# Recognition of HypA by a minibinder

A phenylalanine beside a tyrosine gives one loop of the hydrogenase maturation factor HypA, from Geobacter metallireducens, a distinctly aromatic character. Helical and strand segments also contribute to the site, and the partner studied here is a 94-residue minibinder. All structures are computed models, and every binding outcome is a prediction drawn from them rather than a measurement.

Target sequence: MHEMSITQSVVEICEKSAGGRRVLAVTLEIGDLSGVVPDAIEFCFEACTRDTLLEGARLVIERVPGRGECTSCGKEFPVRGYFDPCPACGAYGMRVVSGEELRVKELEVE

Starting binder sequence: QIYTAPGIEWVREEYKEEPIGNRARRRVGMEGLFMRKMRRFQRRVQEKFRKMVEANPGDLEKVKKDFRKIFAKDFDKEFPPEFDDFKNPSLKSP

The predicted pose of the binder on its target:
């Protein structure tokens, strides 16, 4: 499952960033358009953090809503997928403004 | 070993550390190479879909049907087997 591999990568990055300190909390940004299921990351996190500097750390997931800007009329609108028409003018074609995030935003260390 | 798959590399790492009492908050701005590749693919196929709609006005259901076949083929080309661990079916064709 790709969420397991993503979670393992998050743990590695956080350990490298922690510089030998215990990690108390990790904040992830997960966009609604990323295709990553937050609940699956939460499920994998305990197992992936066992025997690491992140063991026992609090996982905070910040969801980022999908938003697009119509390339024809310039209207910004909420999006759930890449193939929705602009609700204002009906044209297909948009620039994704937000919702594609998958990143480690911050961590709290001792 | 946490980083063994060839399609996972974090492209950028930025640090900013801020003390909080006897703790510290460290800002980390990283994203995976796979997710960057996925975003580029999504933009390309979105543009292809738009062009197909423009070329066949008034028959959206036919365009969607044709596009689903193209999408599946393009996805398999873009993400060969070395990406199998990171493939996510949640990217949906129209």
């Amino acid at each position: 499952m790709h969420e397991m591999s993503i979670t393992q990568s998050v743990v590695e990055i956080c350990e490298k960033s922690a510089g030998g300190r215990r990690v108390l909390a990790v904040t992830l940004e997960i966009g609604d358009l990323s295709g990553v299921v937050p609940d699956a990351i939460e499920f994998c996190f305990e197992a992936c953090t066992r025997d690491t500097l992140l063991e026992g750390a609090r996982l905070v997931i910040e969801r980022v809503p999908g938003r697009g800007e119509c390339t024809s009329c310039g209207k910004e609108f909420p999006v759930r997928g890449y193939f929705d028409p602009c609700p204002a003018c009906g044209a297909y074609g948009m620039r994704v403004v937000s919702g594609e995030e998958l990143r480690v935003k911050e961590l709290e260390v001792e | 070993q946490i980083y063994t798959a060839p399609g996972i590399e974090w492209v950028r790492e930025e640090y900013k550390e801020e003390p909080i009492g006897n703790r510290a908050r460290r800002r980390v701005g990283m994203e995976g190479l796979f997710m960057r590749k996925m975003r580029r693919f999504q933009r390309r196929v979105q543009e292809k879909f738009r062009k197909m709609v423009e070329a066949n006005p008034g028959d959206l259901e036919k365009v969607k049907k044709d596009f689903r076949k193209i999408f599946a083929k393009d996805f398999d080309k873009e993400f060969p087997p070395e990406f199998d661990d990171f493939k996510n079916p949640s990217l949906k064709s129209p």

Each candidate is made from the running best and compared with it. Its mutations carry forward only if it ranks higher.

## The target's loops

Candidate 1 carries Gln42→Met in the binder's first helix and ranks higher, becoming the running best. The starting design cannot be placed reliably on HypA, whereas Met42 now lies against the target's Tyr82 and Phe83. A flexible, nonpolar side chain plausibly suits these rings better than a polar amide.

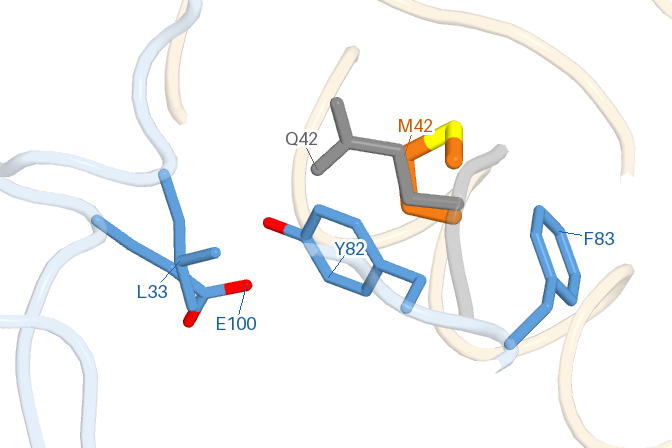
Gln42→Met, with the old side chain in gray, the new one in orange, and target residues Leu33, Tyr82, Phe83 and Glu100 in blue. Each close-up shows one of several predicted models, with close polar atoms joined by dashes; the description keeps to bonds found in a majority of the models.

Candidate 2 combines Arg27→Leu, Gln46→Met and Phe71→Asn, for a large predicted loss. In the running best, Arg27 forms a salt bridge with target Glu106, Gln46 hydrogen-bonds to the backbone of target Tyr82, and Phe71 grazes target Phe83. Leucine and methionine cannot reproduce those polar interactions, and asparagine may disturb the binder's own packing. With no dependable model of the complex, the cause remains open, and all three are discarded.

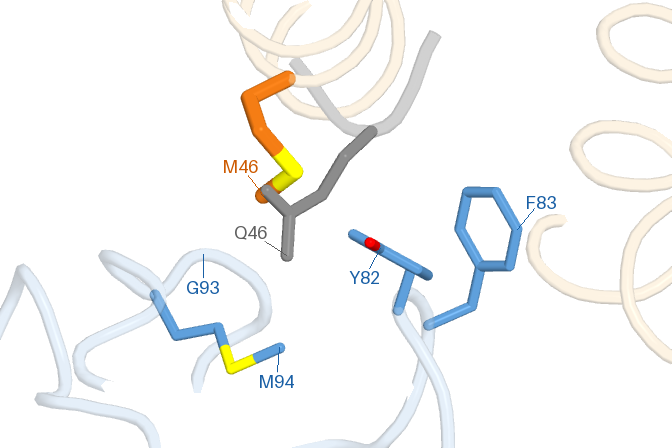
Gln46→Met laid onto the earlier design's pose, near target Tyr82, Phe83, Gly93 and Met94.

Candidate 3, Pro89→Phe in the binder's third helix, brings a predicted gain and is kept. The proline has no persistent partner, but the phenylalanine reaches target Leu33 and Gly35, where glycine's lack of a side chain may leave room for a ring. Elsewhere, binder Gly29 and Gly32 gain backbone hydrogen bonds with target Val104 and Leu102, while binder Phe86 loses its bond to target His2. The benefit may therefore involve a wider adjustment of the interface.

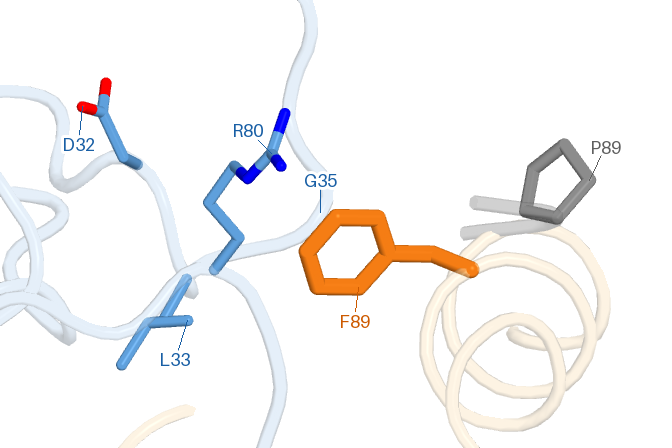
Pro89→Phe near target Asp32, Leu33, Gly35 and Arg80, with the old binder laid onto the new pose.

Candidate 4 introduces Val28→Asp, Gln46→Tyr and Phe89→Tyr. It ranks far lower, yields no trustworthy binding geometry and is dropped. Val28 rests against target Val104 and Leu107, a nonpolar setting where a carboxylate would probably be costly. Tyrosine may be too bulky to replace Gln46 beside target Tyr82 and Phe83, and at position 89 it adds a hydroxyl to the ring that meets target Leu33 and Gly35. Any of these could contribute.

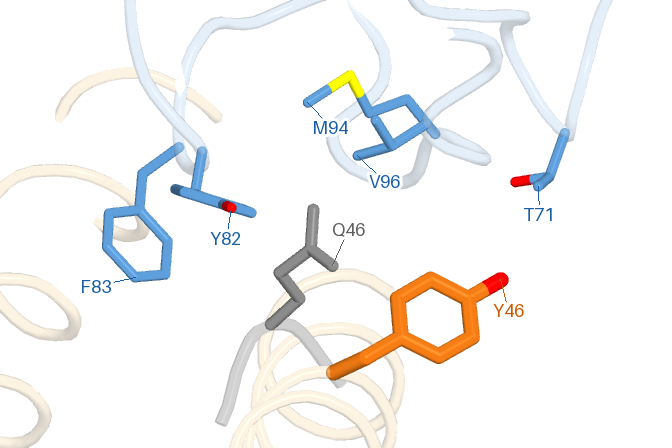
Gln46→Tyr laid onto the earlier design's pose, among target Thr71, Tyr82, Phe83, Met94 and Val96.

## The paired strands and the neighboring helix

With Ala24→Thr, candidate 5 ranks about level and is not retained. This binder strand position shares a backbone hydrogen bond with target Val109 in both versions. Threonine, a branched residue well suited to strands, also leans against that valine, but the extra contact brings no evident advantage.

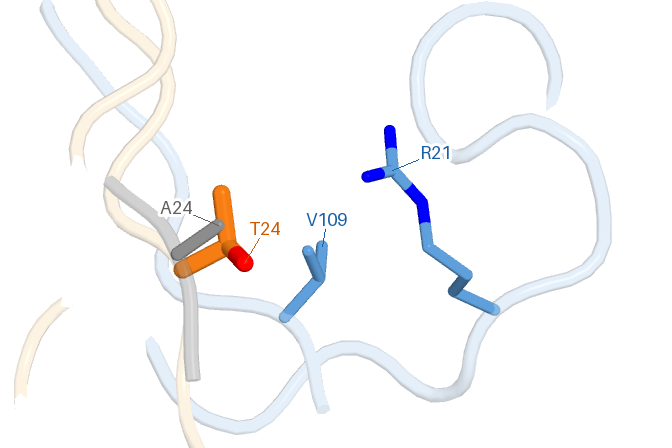
Ala24→Thr beside target Arg21 and Val109.

Candidate 6 pairs Pro6→Asn with Arg26→Ile, and the result is a large predicted gain. In a binder loop, Pro6 only skims the target helix. Asn6 nestles against target Gln8 and Ser9 and hydrogen-bonds to Gln8 and the Ser5 backbone, while its own backbone bonds to target Glu12.

On the binder strand, Arg26 bonds to the backbone of target Ser17 but sits close to the similarly charged target Arg21. Ile26 gives up that bond, preserves the backbone pairing with target Leu107, and covers both Leu107 and Val109. Relief of repulsion, nonpolar packing and the new loop bonds are all plausible contributors, though their shares cannot be separated. Both mutations carry forward.

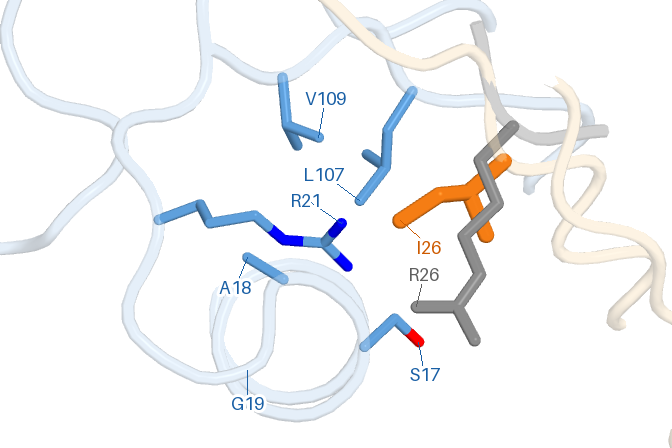
Arg26→Ile with target Ser17, Arg21, Leu107 and Val109 among its neighbors.

Val28→Leu and Val45→Met, in candidate 7, leave the ranking essentially unchanged. Leu28 keeps the backbone bond to target Lys105 and the contact with Leu107, trading target Val104 and Glu106 for Ser17. In the first helix, Met45 meets target Phe83 just as valine does. Both positions seem to tolerate a somewhat larger nonpolar group, and the running best keeps its valines.

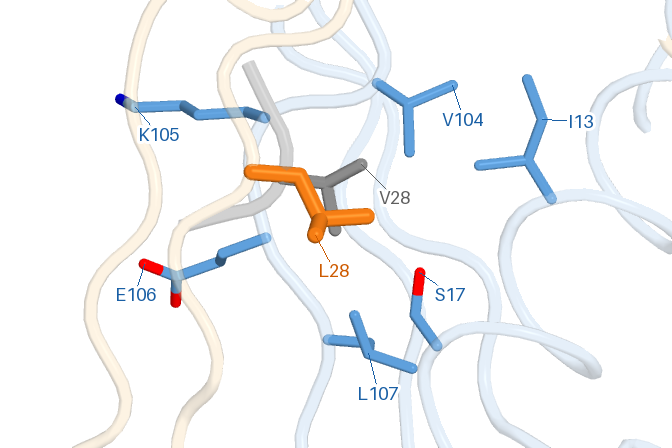
Val28→Leu among target Ile13, Ser17 and the stretch from Val104 to Leu107.

## The margins of the interface

Candidate 8 joins Ala24→Thr to Gly32→Pro and Ser90→His and ranks higher, so all three enter the running best. Thr24 again touches target Val109. Pro32, lacking an amide hydrogen, exchanges glycine's backbone bond with target Leu102 for packing against it. His90 settles against target Tyr82, which serine only brushes, and binder Gln46 gains a bond to the backbone of target Met94. Since Thr24 alone is neutral in an earlier background, the gain may stem from the other mutations or from the combination.

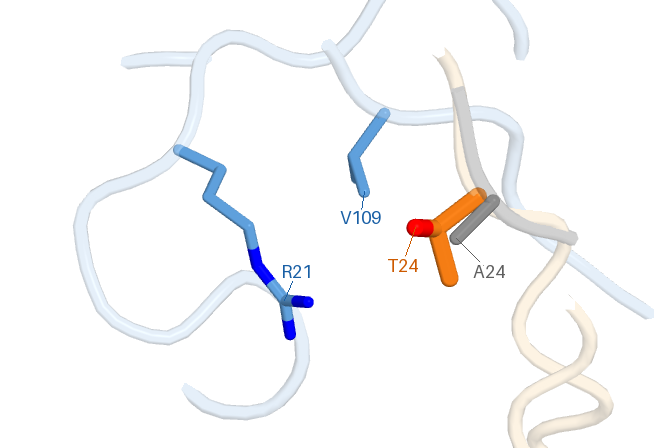
Ala24→Thr in candidate 8, next to target Arg21 and Val109.

Candidate 9 makes the mutation Thr4→Ser, with no appreciable predicted change. Neither residue holds a lasting contact with HypA from this spot in the binder's first strand, so removing a methyl group presumably matters little. Thr4 stays.

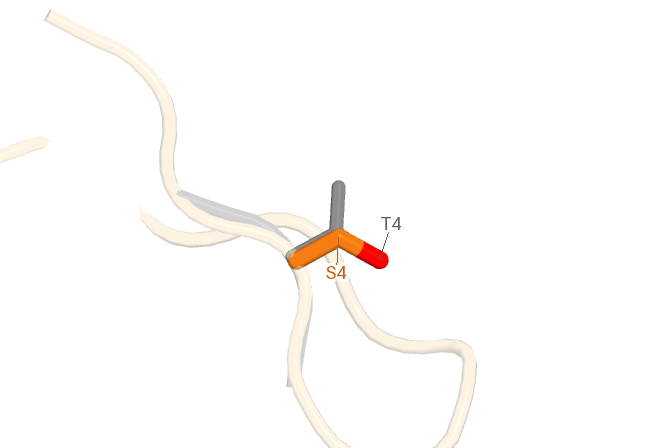
Thr4→Ser, with no target residue near enough to be drawn.

Arg27→Gln gives candidate 10 much the same rank as the running best. In this background, the strand residue Arg27 has only glancing contact with target Lys105 and Glu106. Glutamine forms a hydrogen bond to Glu106, but such a bond may do little more than replace one with water. It is not adopted.

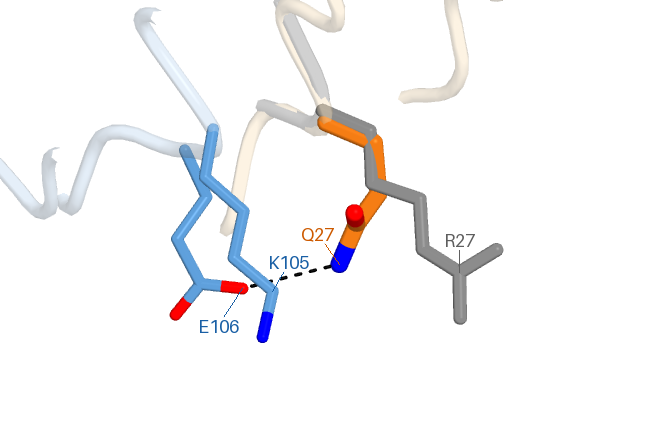
Arg27→Gln opposite target Lys105 and Glu106.

Candidate 11, His90→Phe, also holds level, leaving histidine in place. Either ring sits against target Tyr82, which suggests that this contact does not depend on histidine's polar nitrogens. The bond from binder Gln46 to the backbone of target Met94 disappears without a net penalty.

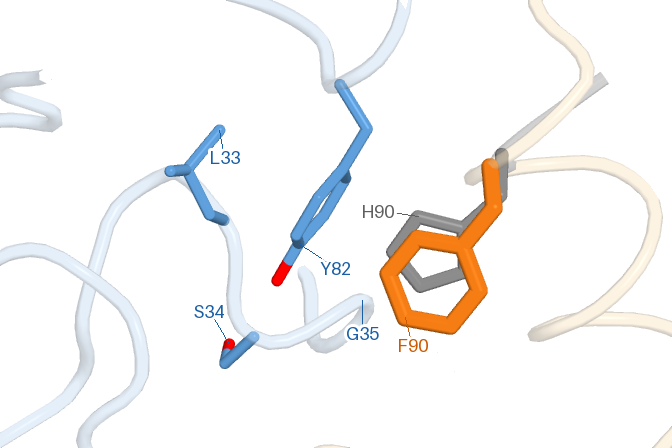
His90→Phe near target Leu33, Ser34, Gly35 and Tyr82.

In candidate 12, Glu13→Asp and Phe67→Tyr produce neither a predicted gain nor a loss. The shorter acid in the binder loop retains the salt bridge to target Arg103, which binder Glu14 now joins. Tyr67, in the second helix, still meets target Phe83, although binder Val45 and Phe71 lose touch with that ring. These shifts may offset one another or simply be minor, and neither mutation is kept.

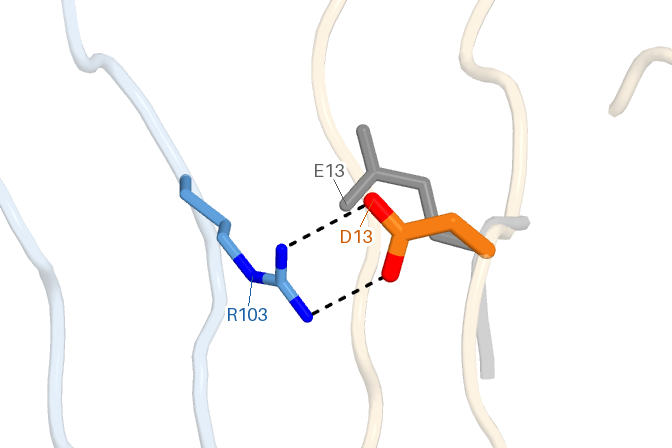
Glu13→Asp facing target Arg103.

## Around the target's chain termini

Candidate 13 carries Phe86→Arg and ranks lower. From the binder's third helix, Phe86 fits against target His2, Gly35 and Val36, whereas arginine finds no stable partner. Binder Phe89 also loses contact with target Gly35. The likely explanation is that a flexible, charged group cannot stand in for a ring on this largely uncharged patch, and Phe86 is retained.

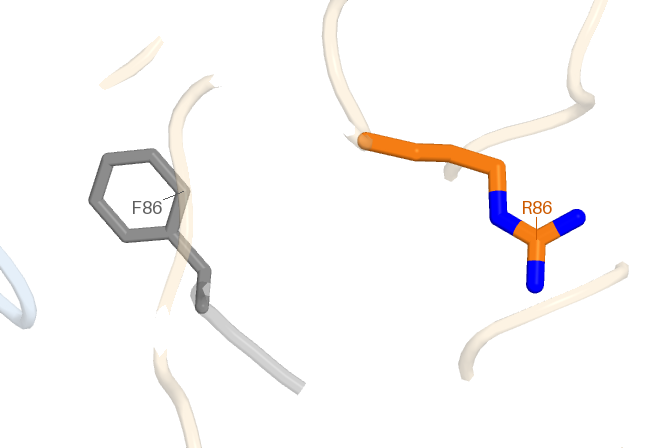
Phe86→Arg, with the old binder laid onto the new pose and no target residue within drawing range.

Candidate 14 brings together Lys77→Arg, Asp85→Glu and His90→Phe, and its rank is about unchanged. Position 77 engages HypA with neither side chain. Glu85 keeps aspartate's interactions with target His2 and extends to that residue's backbone and to Met1, yet its negative charge remains near target Glu3. Phe90 touches target Gly35 as well as Tyr82. The added contacts yield no predicted benefit, and the set is left behind.

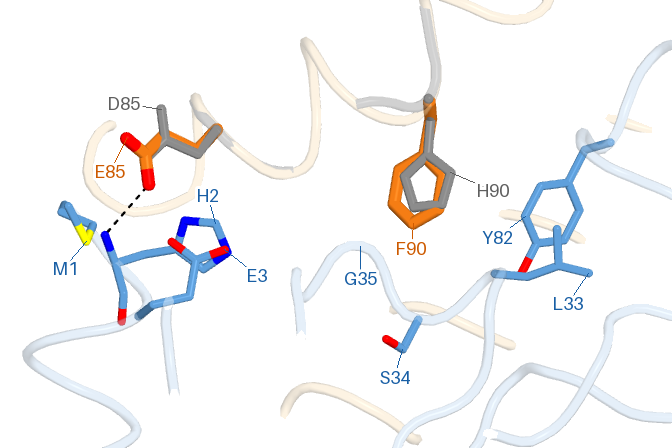
His90→Phe and Asp85→Glu, with target residues including Met1, His2, Glu3, Gly35 and Tyr82.

His90→Met places candidate 15 on a par with the running best, which stands. Methionine lies against target Tyr82 much as histidine and phenylalanine do. Sufficient reach therefore appears to matter more here than aromaticity.

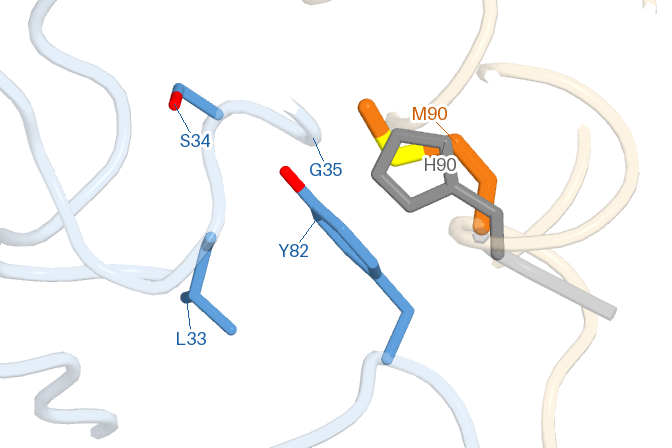
His90→Met beside target Leu33, Ser34, Gly35 and Tyr82.

Candidate 16 has Arg23→Thr on the binder strand, a neutral mutation in the ranking that is not carried forward. Both side chains contact target Leu24 and Glu108, and threonine replaces the salt bridge to Glu108 with a hydrogen bond. A positive charge thus seems dispensable at this position.

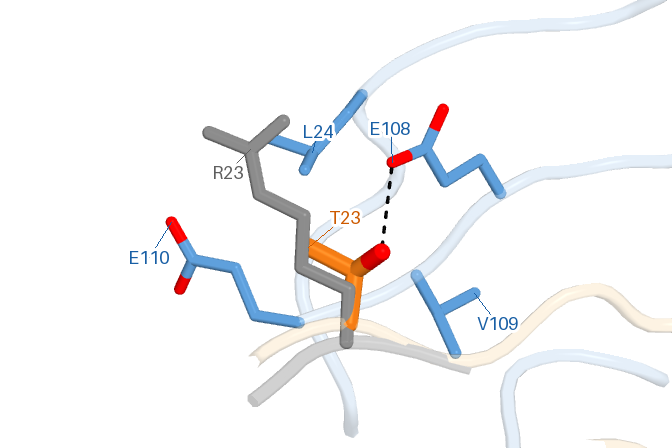
Arg23→Thr alongside target Leu24, Glu108, Val109 and Glu110.

## The interface as a whole

Candidate 8 is the overall best, ranking far higher than the start and giving a confidently modeled interface. It contains Pro6→Asn, Ala24→Thr, Arg26→Ile, Gly32→Pro, Gln42→Met, Pro89→Phe and Ser90→His.

Final binder sequence: QIYTANGIEWVREEYKEEPIGNRTRIRVGMEPLFMRKMRRFMRRVQEKFRKMVEANPGDLEKVKKDFRKIFAKDFDKEFPPEFDDFKNFHLKSP

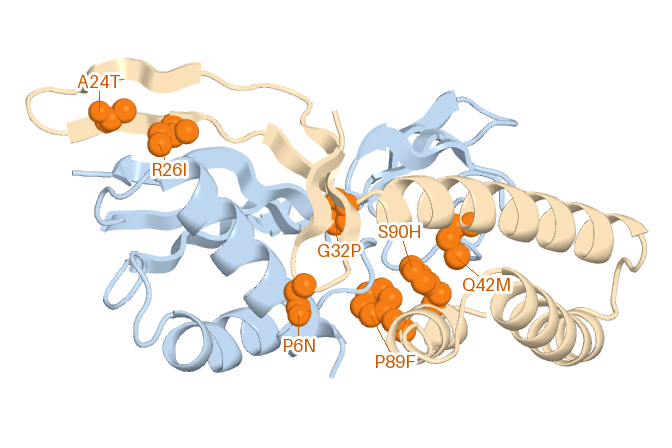
The whole final complex, with HypA in pale blue, the binder in pale orange, and side chains that differ from the start as orange spheres.

The predictions favor a binder that pairs its backbone, through positions 24 to 30, with the target strand from Val104 to Val109, and covers that strand with aliphatic side chains at 26 and 28. Along the target helix, they favor a design with hydrogen-bonding Asn6 next to the packing residues Ile8 and Trp10, although the evidence for Asn6 is shared with Ile26.

Around target Tyr82 and Phe83, the preferred surface is mostly nonpolar, with binder Met42 supported by Val45, Phe49, Phe67 and Phe71, while Gln46 bonds to the target backbone. Phenylalanines at binder positions 86 and 89 suit the loop around target Gly35, and histidine, phenylalanine or methionine serves about equally at 90.

The clearest single thing to avoid is arginine in place of Phe86. Combined mutations also suggest caution about a positive charge near target Arg21, an acid at binder position 28, and replacement of Gln46, which both far lower-ranking candidates share. Extra contacts at the margins generally leave predicted binding where it is.